# A minibinder against an Aedini E3 ubiquitin-protein ligase

The target was an E3 ubiquitin-protein ligase from Aedini mosquitoes.

Target sequence: MESSKLKCILCKKYPTGDIYECSNRHVGCLLCVNDKRGRSCVCCRPFNHRKQNPIEKLEKQTKIPCDFKESGCTWLFEASQLDNHLAECKFRPYRCILDELDVKPCNWTGQQHEVEEHLEKDHRELGMPFSYFQEAVKISFIANKSKSVVKLIDAFSKDFLFYYRSCPERRTLCFMIIYFGRRVEAQQYYYELDIRSPTKSGVPRMKFVQQCVADCEDFEQMMDQESNCIAISFKTIKHYLGEGNALSFRFIVKKAEKDANKAVVAAARERSISDQGSKPSPENKGTKERRRYTSGSSLDDPPLRAESTNYEYPIF

Starting minibinder: MIPPRIYRYKYDPTIIAIIYAEFKDEGYLVEAALYIRVEDGKIEILDEKPIFKSALERSFVRIG

Predicted starting complex, target first:
């Protein structure tokens, strides 16, 4: 609807309050139409019908509550933003990530805060989480079978999932680290993958840096398109296999440092982006605070100590 | 010498974490940990590597 059609045809101002409409859909404001001379439109048709102001009707259009209101979501959204929120709402019903990744059938559903416990309790074959920001990993490579390896990572007081898949059809390995949380939070985390040849020199060597992905993404599409993951050909990986056809590598999970660019983005949001959703009131619950931290490791950091090198620490 | 703190993994009672030092890394409290399996009177060394204190308290229960 063009904005000029919302103006009073008599005074050319936007009306406040109810309006009158003629049979040609021209708008007359209350003041002009109720004037002694103002009962007829410039098109000579009478202003017959009093109506609610369409501008005020649009302003009363309420935002839509989240579908998961009964599970605790208090956010309200315009219709155009609701689907994006529903995909990542922390109150949405979560399914087991192993089932979503086609690693193991599982009918578990629950809330976000129950995901880590479910994986540790009900999928004991995963073992203990990797509970530091860097780890050394060894995986047996099998070229003629599809194989997936999944490990929980508990770093920075956050939960992540390490995911590895070999795909014989495409003859590639795929690596991904999934963050359990929202996309904007996942963008704060990235990882480095460091694969060295088992030779004495450690040459050749591959280092990759990739962003963590959120738990709401279409993982199969990402792997098919080799986007937001690390994909390495079988031909390449064969030069890195050690004893027992094992691929040994290290990964380091890092948090991106805050910088001046975030201050610029925050300022821009005050003018345009604060409308993705609104809460009825500010959330102000005391939560368990975390110690402040920054990511500090670089790709050139020394390798992790091998398990055997930790032997020199005291053992009781 | 300070006695070590002893923890058991919540979801596999054969796994024990022996905590023998604490330090800070990137502003986080980190524990030096030796992981063993104790089963049928036998002890197997599984791994020796750091663990965030918050992760230890989330996945393990203190037993000593």

All structures and binding outcomes described here were computed, and none was measured at the bench.

## The Tyr11 loop and the target's helix

The first trial combined Pro4Asn, Tyr11Trp and Glu26Ser in the binder, and predicted binding was much weaker. In the starting design, loop residue Tyr11 lay against the target's helical Glu120 and Lys121, with a backbone hydrogen bond to Arg124. Binder Pro4 had no consistent contact, and Glu26 only grazed target Phe133. The variant could not be placed reliably on the target. The larger indole may have fitted poorly against the helix, but any of the three replacements could have contributed.

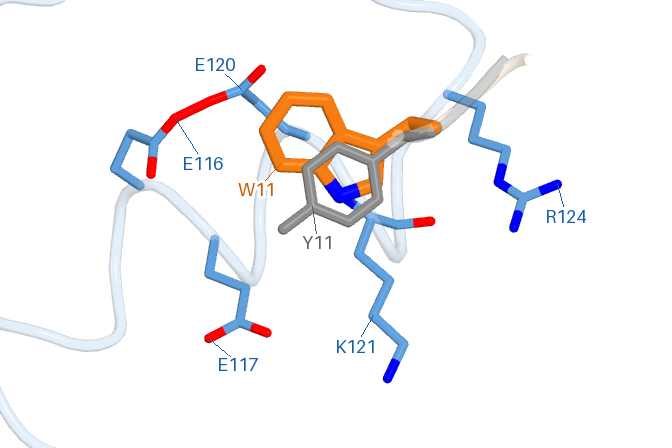
Tyr11Trp near Glu120, Lys121 and Arg124, with the old side chain in gray, the new one in orange and target residues in blue. Here and below, any dashes link polar atoms that lie close in one sampled model; the description keeps to bonds found in a majority of the models.

Tyr11Phe, tried alone, gave far lower predicted affinity than the parent, still the starting design. Again no convincing bound arrangement emerged. Phenylalanine keeps the ring and could in principle keep the backbone bond to target Arg124, so the parent's contacts did not explain the loss. The missing hydroxyl presumably mattered beside this charged helix.

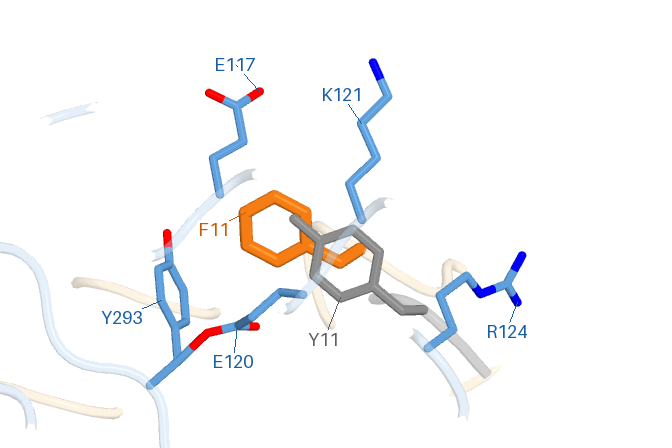
Tyr11Phe beside target Glu117, Glu120, Lys121 and Arg124.

## The binder's fourth strand

With Phe52Pro, predicted binding was much weaker. Binder Phe52, in the fourth strand, had formed a backbone-to-backbone hydrogen bond with target Ser131 while its ring rested on Tyr132, Phe133 and Ala155. The proline variant had no well-defined position on the target. Proline lacks both an amide hydrogen and an aromatic ring, so it probably disturbed the strand and the hydrophobic packing together.

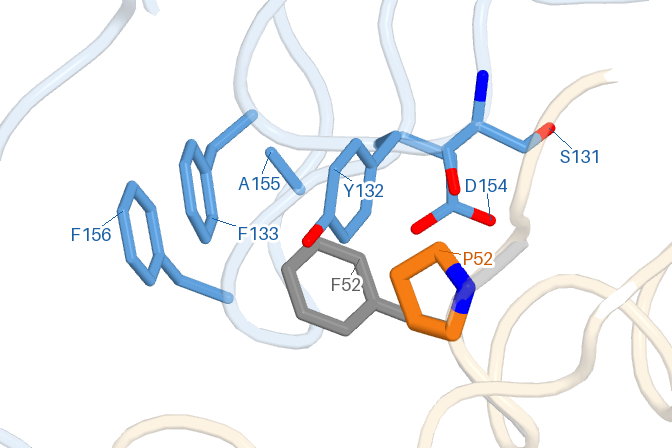
Phe52Pro among target Ser131, Tyr132, Phe133 and Ala155.

Asp47Leu, earlier in the same strand, was far inferior by the score. The aspartate had only brushed target Glu307; the leucine settled against Thr309, and the binder shifted. That added contact did not account for the loss, though a branched hydrophobic side chain may be ill suited to this fairly polar surroundings.

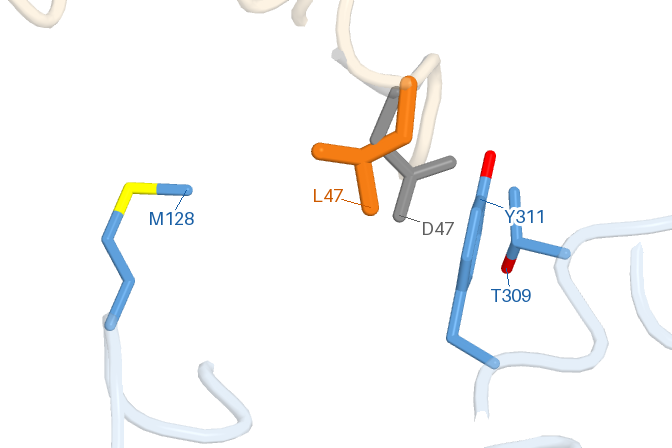
Asp47Leu near target Met128, Thr309 and Tyr311.

## The binder's helix and the acidic patch

The next trial brought together Lys24Glu, Tyr35His and Ser59Arg, and predicted affinity was higher. In the binder's helix, Ser59 had offered just a hydrogen bond to target Glu120. Arg59 formed salt bridges with Glu116, Glu120, Asp154 and Asp159 and lay against Pro129. A long, positively charged side chain suits such a cluster of carboxylates, making it the likeliest source of the gain, although it was never tested alone. In the binder's sheet, position 24 made no lasting target contact before or after, and His35 met target Met128 as the tyrosine had.

The binder also moved: its Tyr11 reached target Glu117, Tyr28 reached Phe133 and Lys49 reached Phe130, while Ile15 and Phe60 drew away from Met128. All three replacements were carried forward as the new parent.

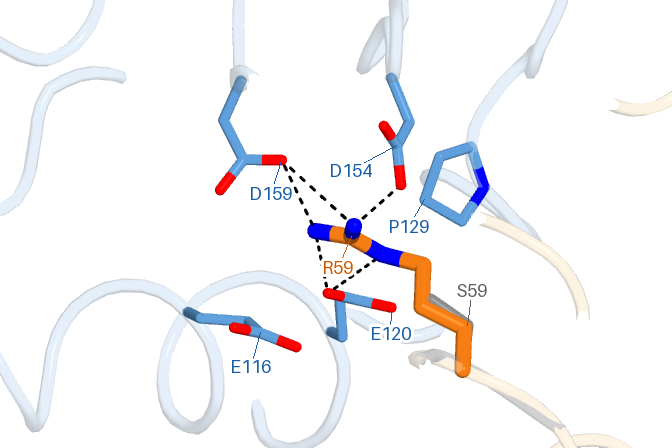
Ser59Arg with target Glu116, Glu120, Pro129, Asp154 and Asp159.

## The aromatic contacts and the edge of the sheet

Combining Tyr9Leu, Glu22Ile and Phe52His made predicted binding much weaker. Tyr9, on the binder's first strand, had hydrogen-bonded to target Glu120 and covered Met128 and Pro129; leucine merely skimmed Glu120 and Phe130. His52 kept only a faint touch on target Tyr132, without the backbone bond to Ser131. Binder position 22 stayed clear of the target.

As the binder shifted, its Tyr11 lost target Lys121, its Lys49 lost Phe130 and Glu135, and its Arg37 approached the like-charged Arg124. The two aromatic replacements were the probable causes, in unknown proportion.

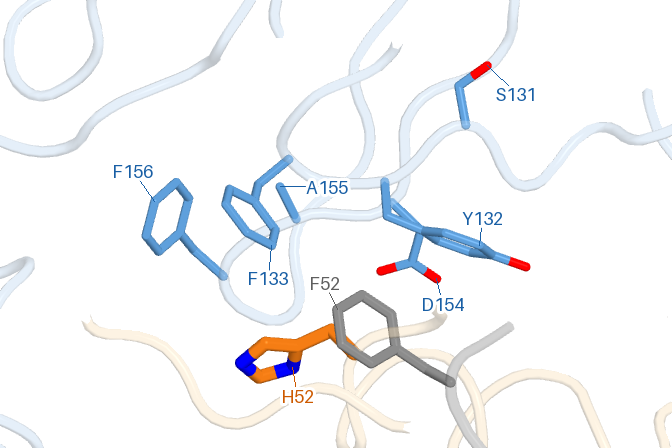
Phe52His beside target Ser131, Tyr132, Phe133 and Ala155.

Predicted affinity was also far lower for Tyr11Ala. The tyrosine had spanned target Glu117, Glu120 and Lys121, whereas alanine made no sustained contact. The binder moved, bringing its Ile15 back to target Met128 but losing Tyr9's hydrogen bond to Glu120 and Lys49's contacts with Phe130 and Glu135. Taken with the phenylalanine result, this suggested that the whole tyrosine, hydroxyl included, helped set the binder's orientation.

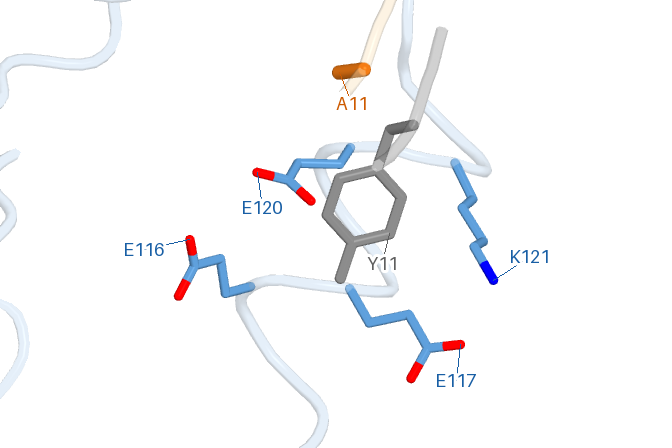
Tyr11Ala facing target Glu116, Glu117, Glu120 and Lys121.

Asp47Gln left predicted binding essentially unchanged. In this parent, binder Asp47 lightly touched target Met128 and Thr309. The longer glutamine lay against Met128 and Tyr311, and binder Ile15 regained Met128 as the binder repositioned. These extra contacts brought no evident benefit, and the parent was retained.

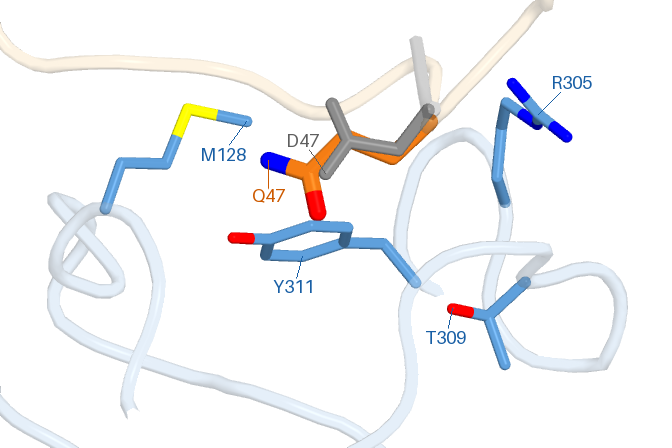
Asp47Gln near target Met128, Thr309 and Tyr311.

The trial of Tyr9Lys, Glu48Thr and Phe52Asn was far inferior by the score, with no dependable model of the complex. Binder Glu48 had made only marginal contact with target Ser308. The other two replacements removed the rings that had covered target Met128 and Pro129 and the patch around Tyr132. Lysine and asparagine would be expected to cover those nonpolar surfaces poorly, though their separate effects were unresolved.

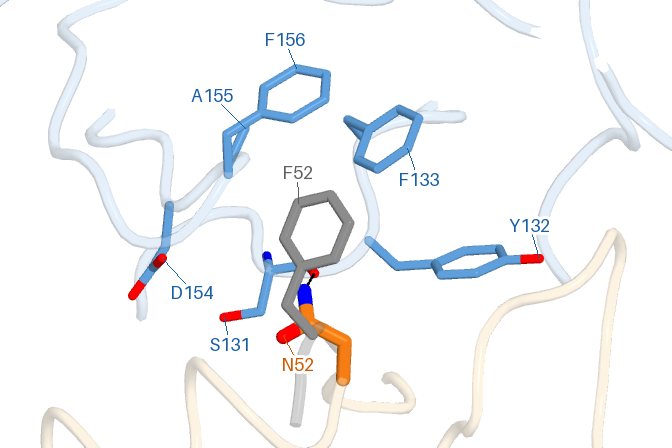
Phe52Asn with target Ser131, Tyr132, Phe133 and Ala155.

## Charged side chains around the interface

Glu26Val, Arg58Asp and Arg59His together gave much lower predicted affinity. In the parent, loop residue Glu26 rested on target Phe133, Arg58 paired with Asp154 and touched Ser157, and Arg59 engaged the acidic cluster. The variant's placement was too uncertain to assign contacts. Aspartate would put negative charge beside target Asp154, and histidine is shorter than arginine and mostly neutral. Lost charge complementarity was thus a plausible cause, with a contribution from the valine not excluded.

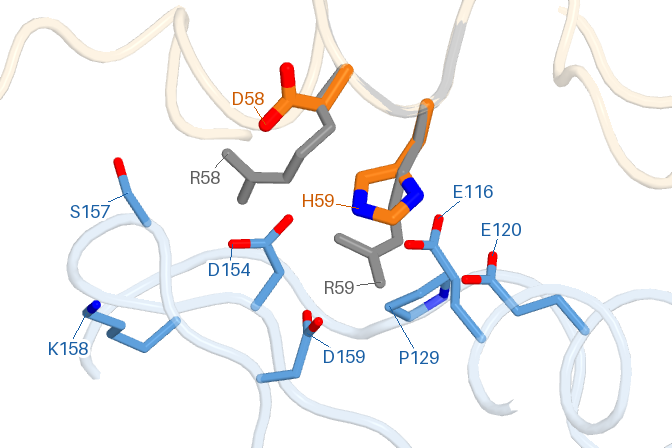
Arg58Asp and Arg59His facing target Glu116, Glu120, Asp154, Ser157 and Asp159.

For Lys10Glu, predicted binding was weaker. This binder loop lysine had only just reached target Glu116; the glutamate made no stable contact, and the binder shifted. Reversing the charge probably turned a loose attraction to the acidic helix into repulsion.

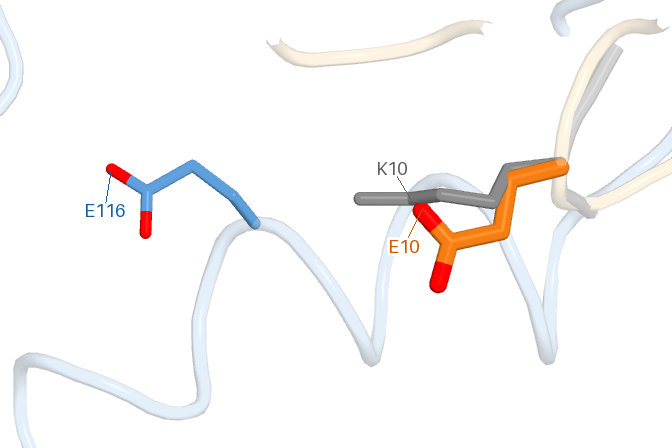
Lys10Glu near target Glu116.

Asp47Glu was level with the parent by the score and was not adopted. Like glutamine, glutamate exchanged light contacts with target Met128 and Thr309 for firmer ones with Met128 and Tyr311. Binder Ile15 gained target Met128, while Tyr28 lost Phe133. Position 47 seemed to tolerate polar side chains, charged or neutral, although leucine had been tested on a different parent.

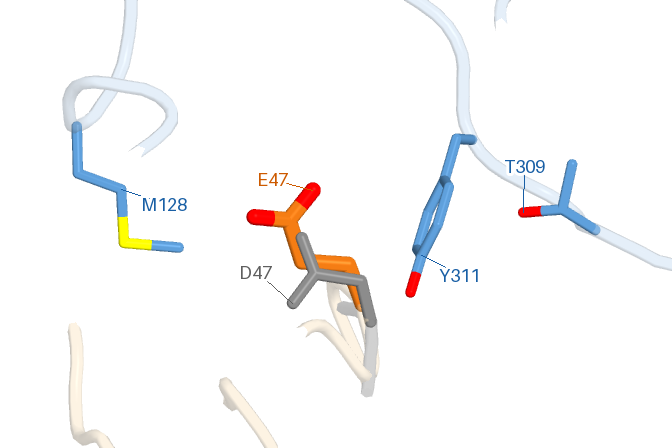
Asp47Glu beside target Met128, Thr309 and Tyr311.

## Hydrophobic packing along the strand and helix

With Ile15Val, Phe52Ile and Ala55His, predicted affinity was far lower, and no trustworthy binding arrangement was found. Binder Ile15, in the second strand, had scarcely met target Met128, while helical Ala55 sat against Asp154. Isoleucine may not have filled the space of the Phe52 ring around target Tyr132, Phe133 and Ala155, and histidine may have crowded Asp154. The trial could not distinguish these explanations.

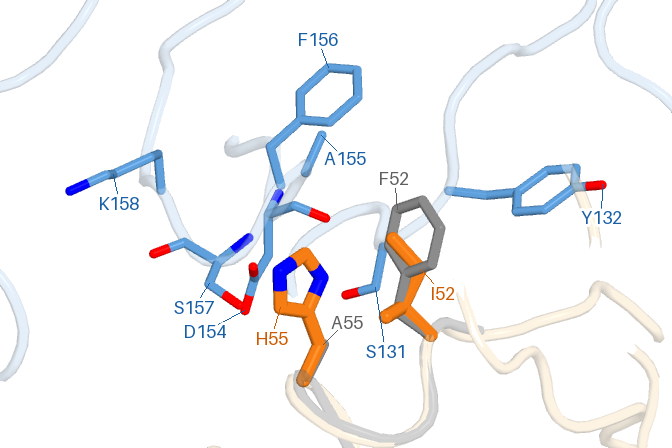
Phe52Ile and Ala55His among target Ser131, Tyr132, Asp154 and Ala155.

Ile51Met made predicted binding stronger. Both side chains, in the binder's fourth strand, leaned on target Ser131. Elsewhere, binder Tyr9 added packing against target Glu120, Tyr28 lost Phe133, and Phe52 stopped packing against Ser131 while keeping its backbone bond. These changes offered no clear explanation, though the flexible, unbranched methionine may have let the strand settle more comfortably. Met51 was carried into the parent.

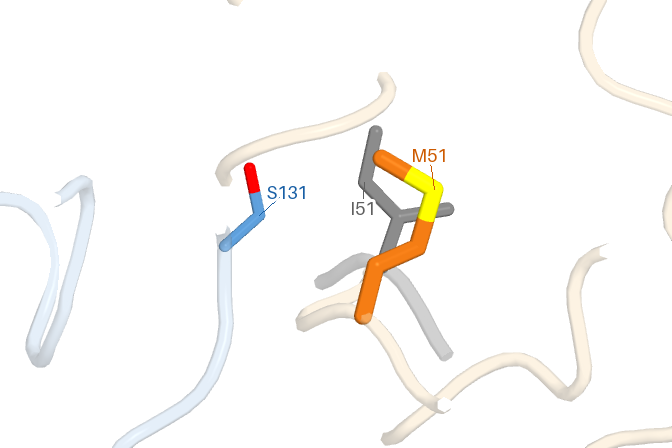
Ile51Met next to target Ser131.

Leu46Asn was inferior by the score. Leu46, also in the fourth strand, had lain against target Tyr311, and asparagine held no lasting contact. Binder Phe60 returned to target Met128, but this apparently did not make up for losing a hydrophobic partner for the tyrosine ring.

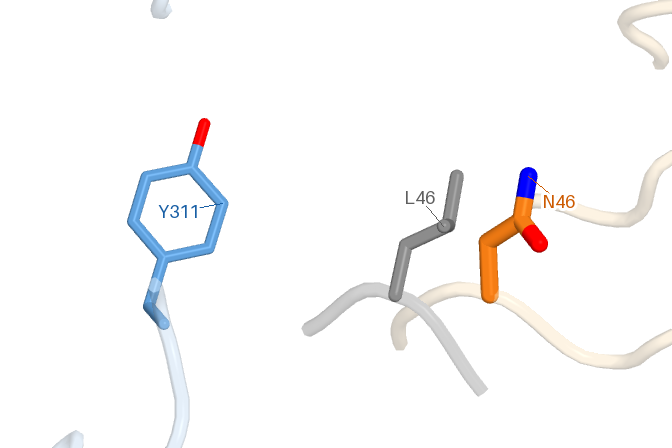
Leu46Asn beside target Tyr311.

## What the target wants from a binder

The best design carried Lys24Glu, Tyr35His, Ile51Met and Ser59Arg. Its interface was modelled with confidence, and its predicted binding was much stronger than that of the starting design.

Final minibinder: MIPPRIYRYKYDPTIIAIIYAEFEDEGYLVEAALHIRVEDGKIEILDEKPMFKSALERRFVRIG

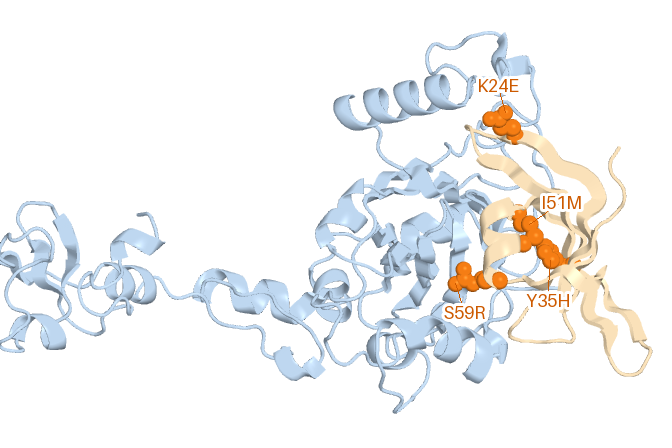
The final complex, with the target in pale blue, the binder in pale orange and the side chains that differ from the start as orange spheres.

The predictions favored positive charge facing the target's Glu116, Glu120, Asp154 and Asp159. In the final model, binder Arg59 bridged this cluster, Arg58 paired with the aspartates and Lys10 paired with Glu116. Nearby, they favored tyrosines that combined packing with hydrogen bonds: binder Tyr9 bonded to target Glu120 and covered Met128 and Pro129, while Tyr11 lay along the helix and bonded to Glu116.

On the binder's fourth strand, the predictions favored Phe52 against target Tyr132, Phe133 and Ala155, with its backbone bonded to Ser131. They also preferred methionine at 51, hydrophobic leucine at 46 against target Tyr311, and a polar residue at 47.

The predictions argued against negative charge facing the acidic patch, removing Tyr11's ring or hydroxyl, proline at 52, leucine at 47 and asparagine at 46. Every variant that replaced binder Tyr9 or Phe52 also fared much worse, although only Phe52Pro was tested in isolation.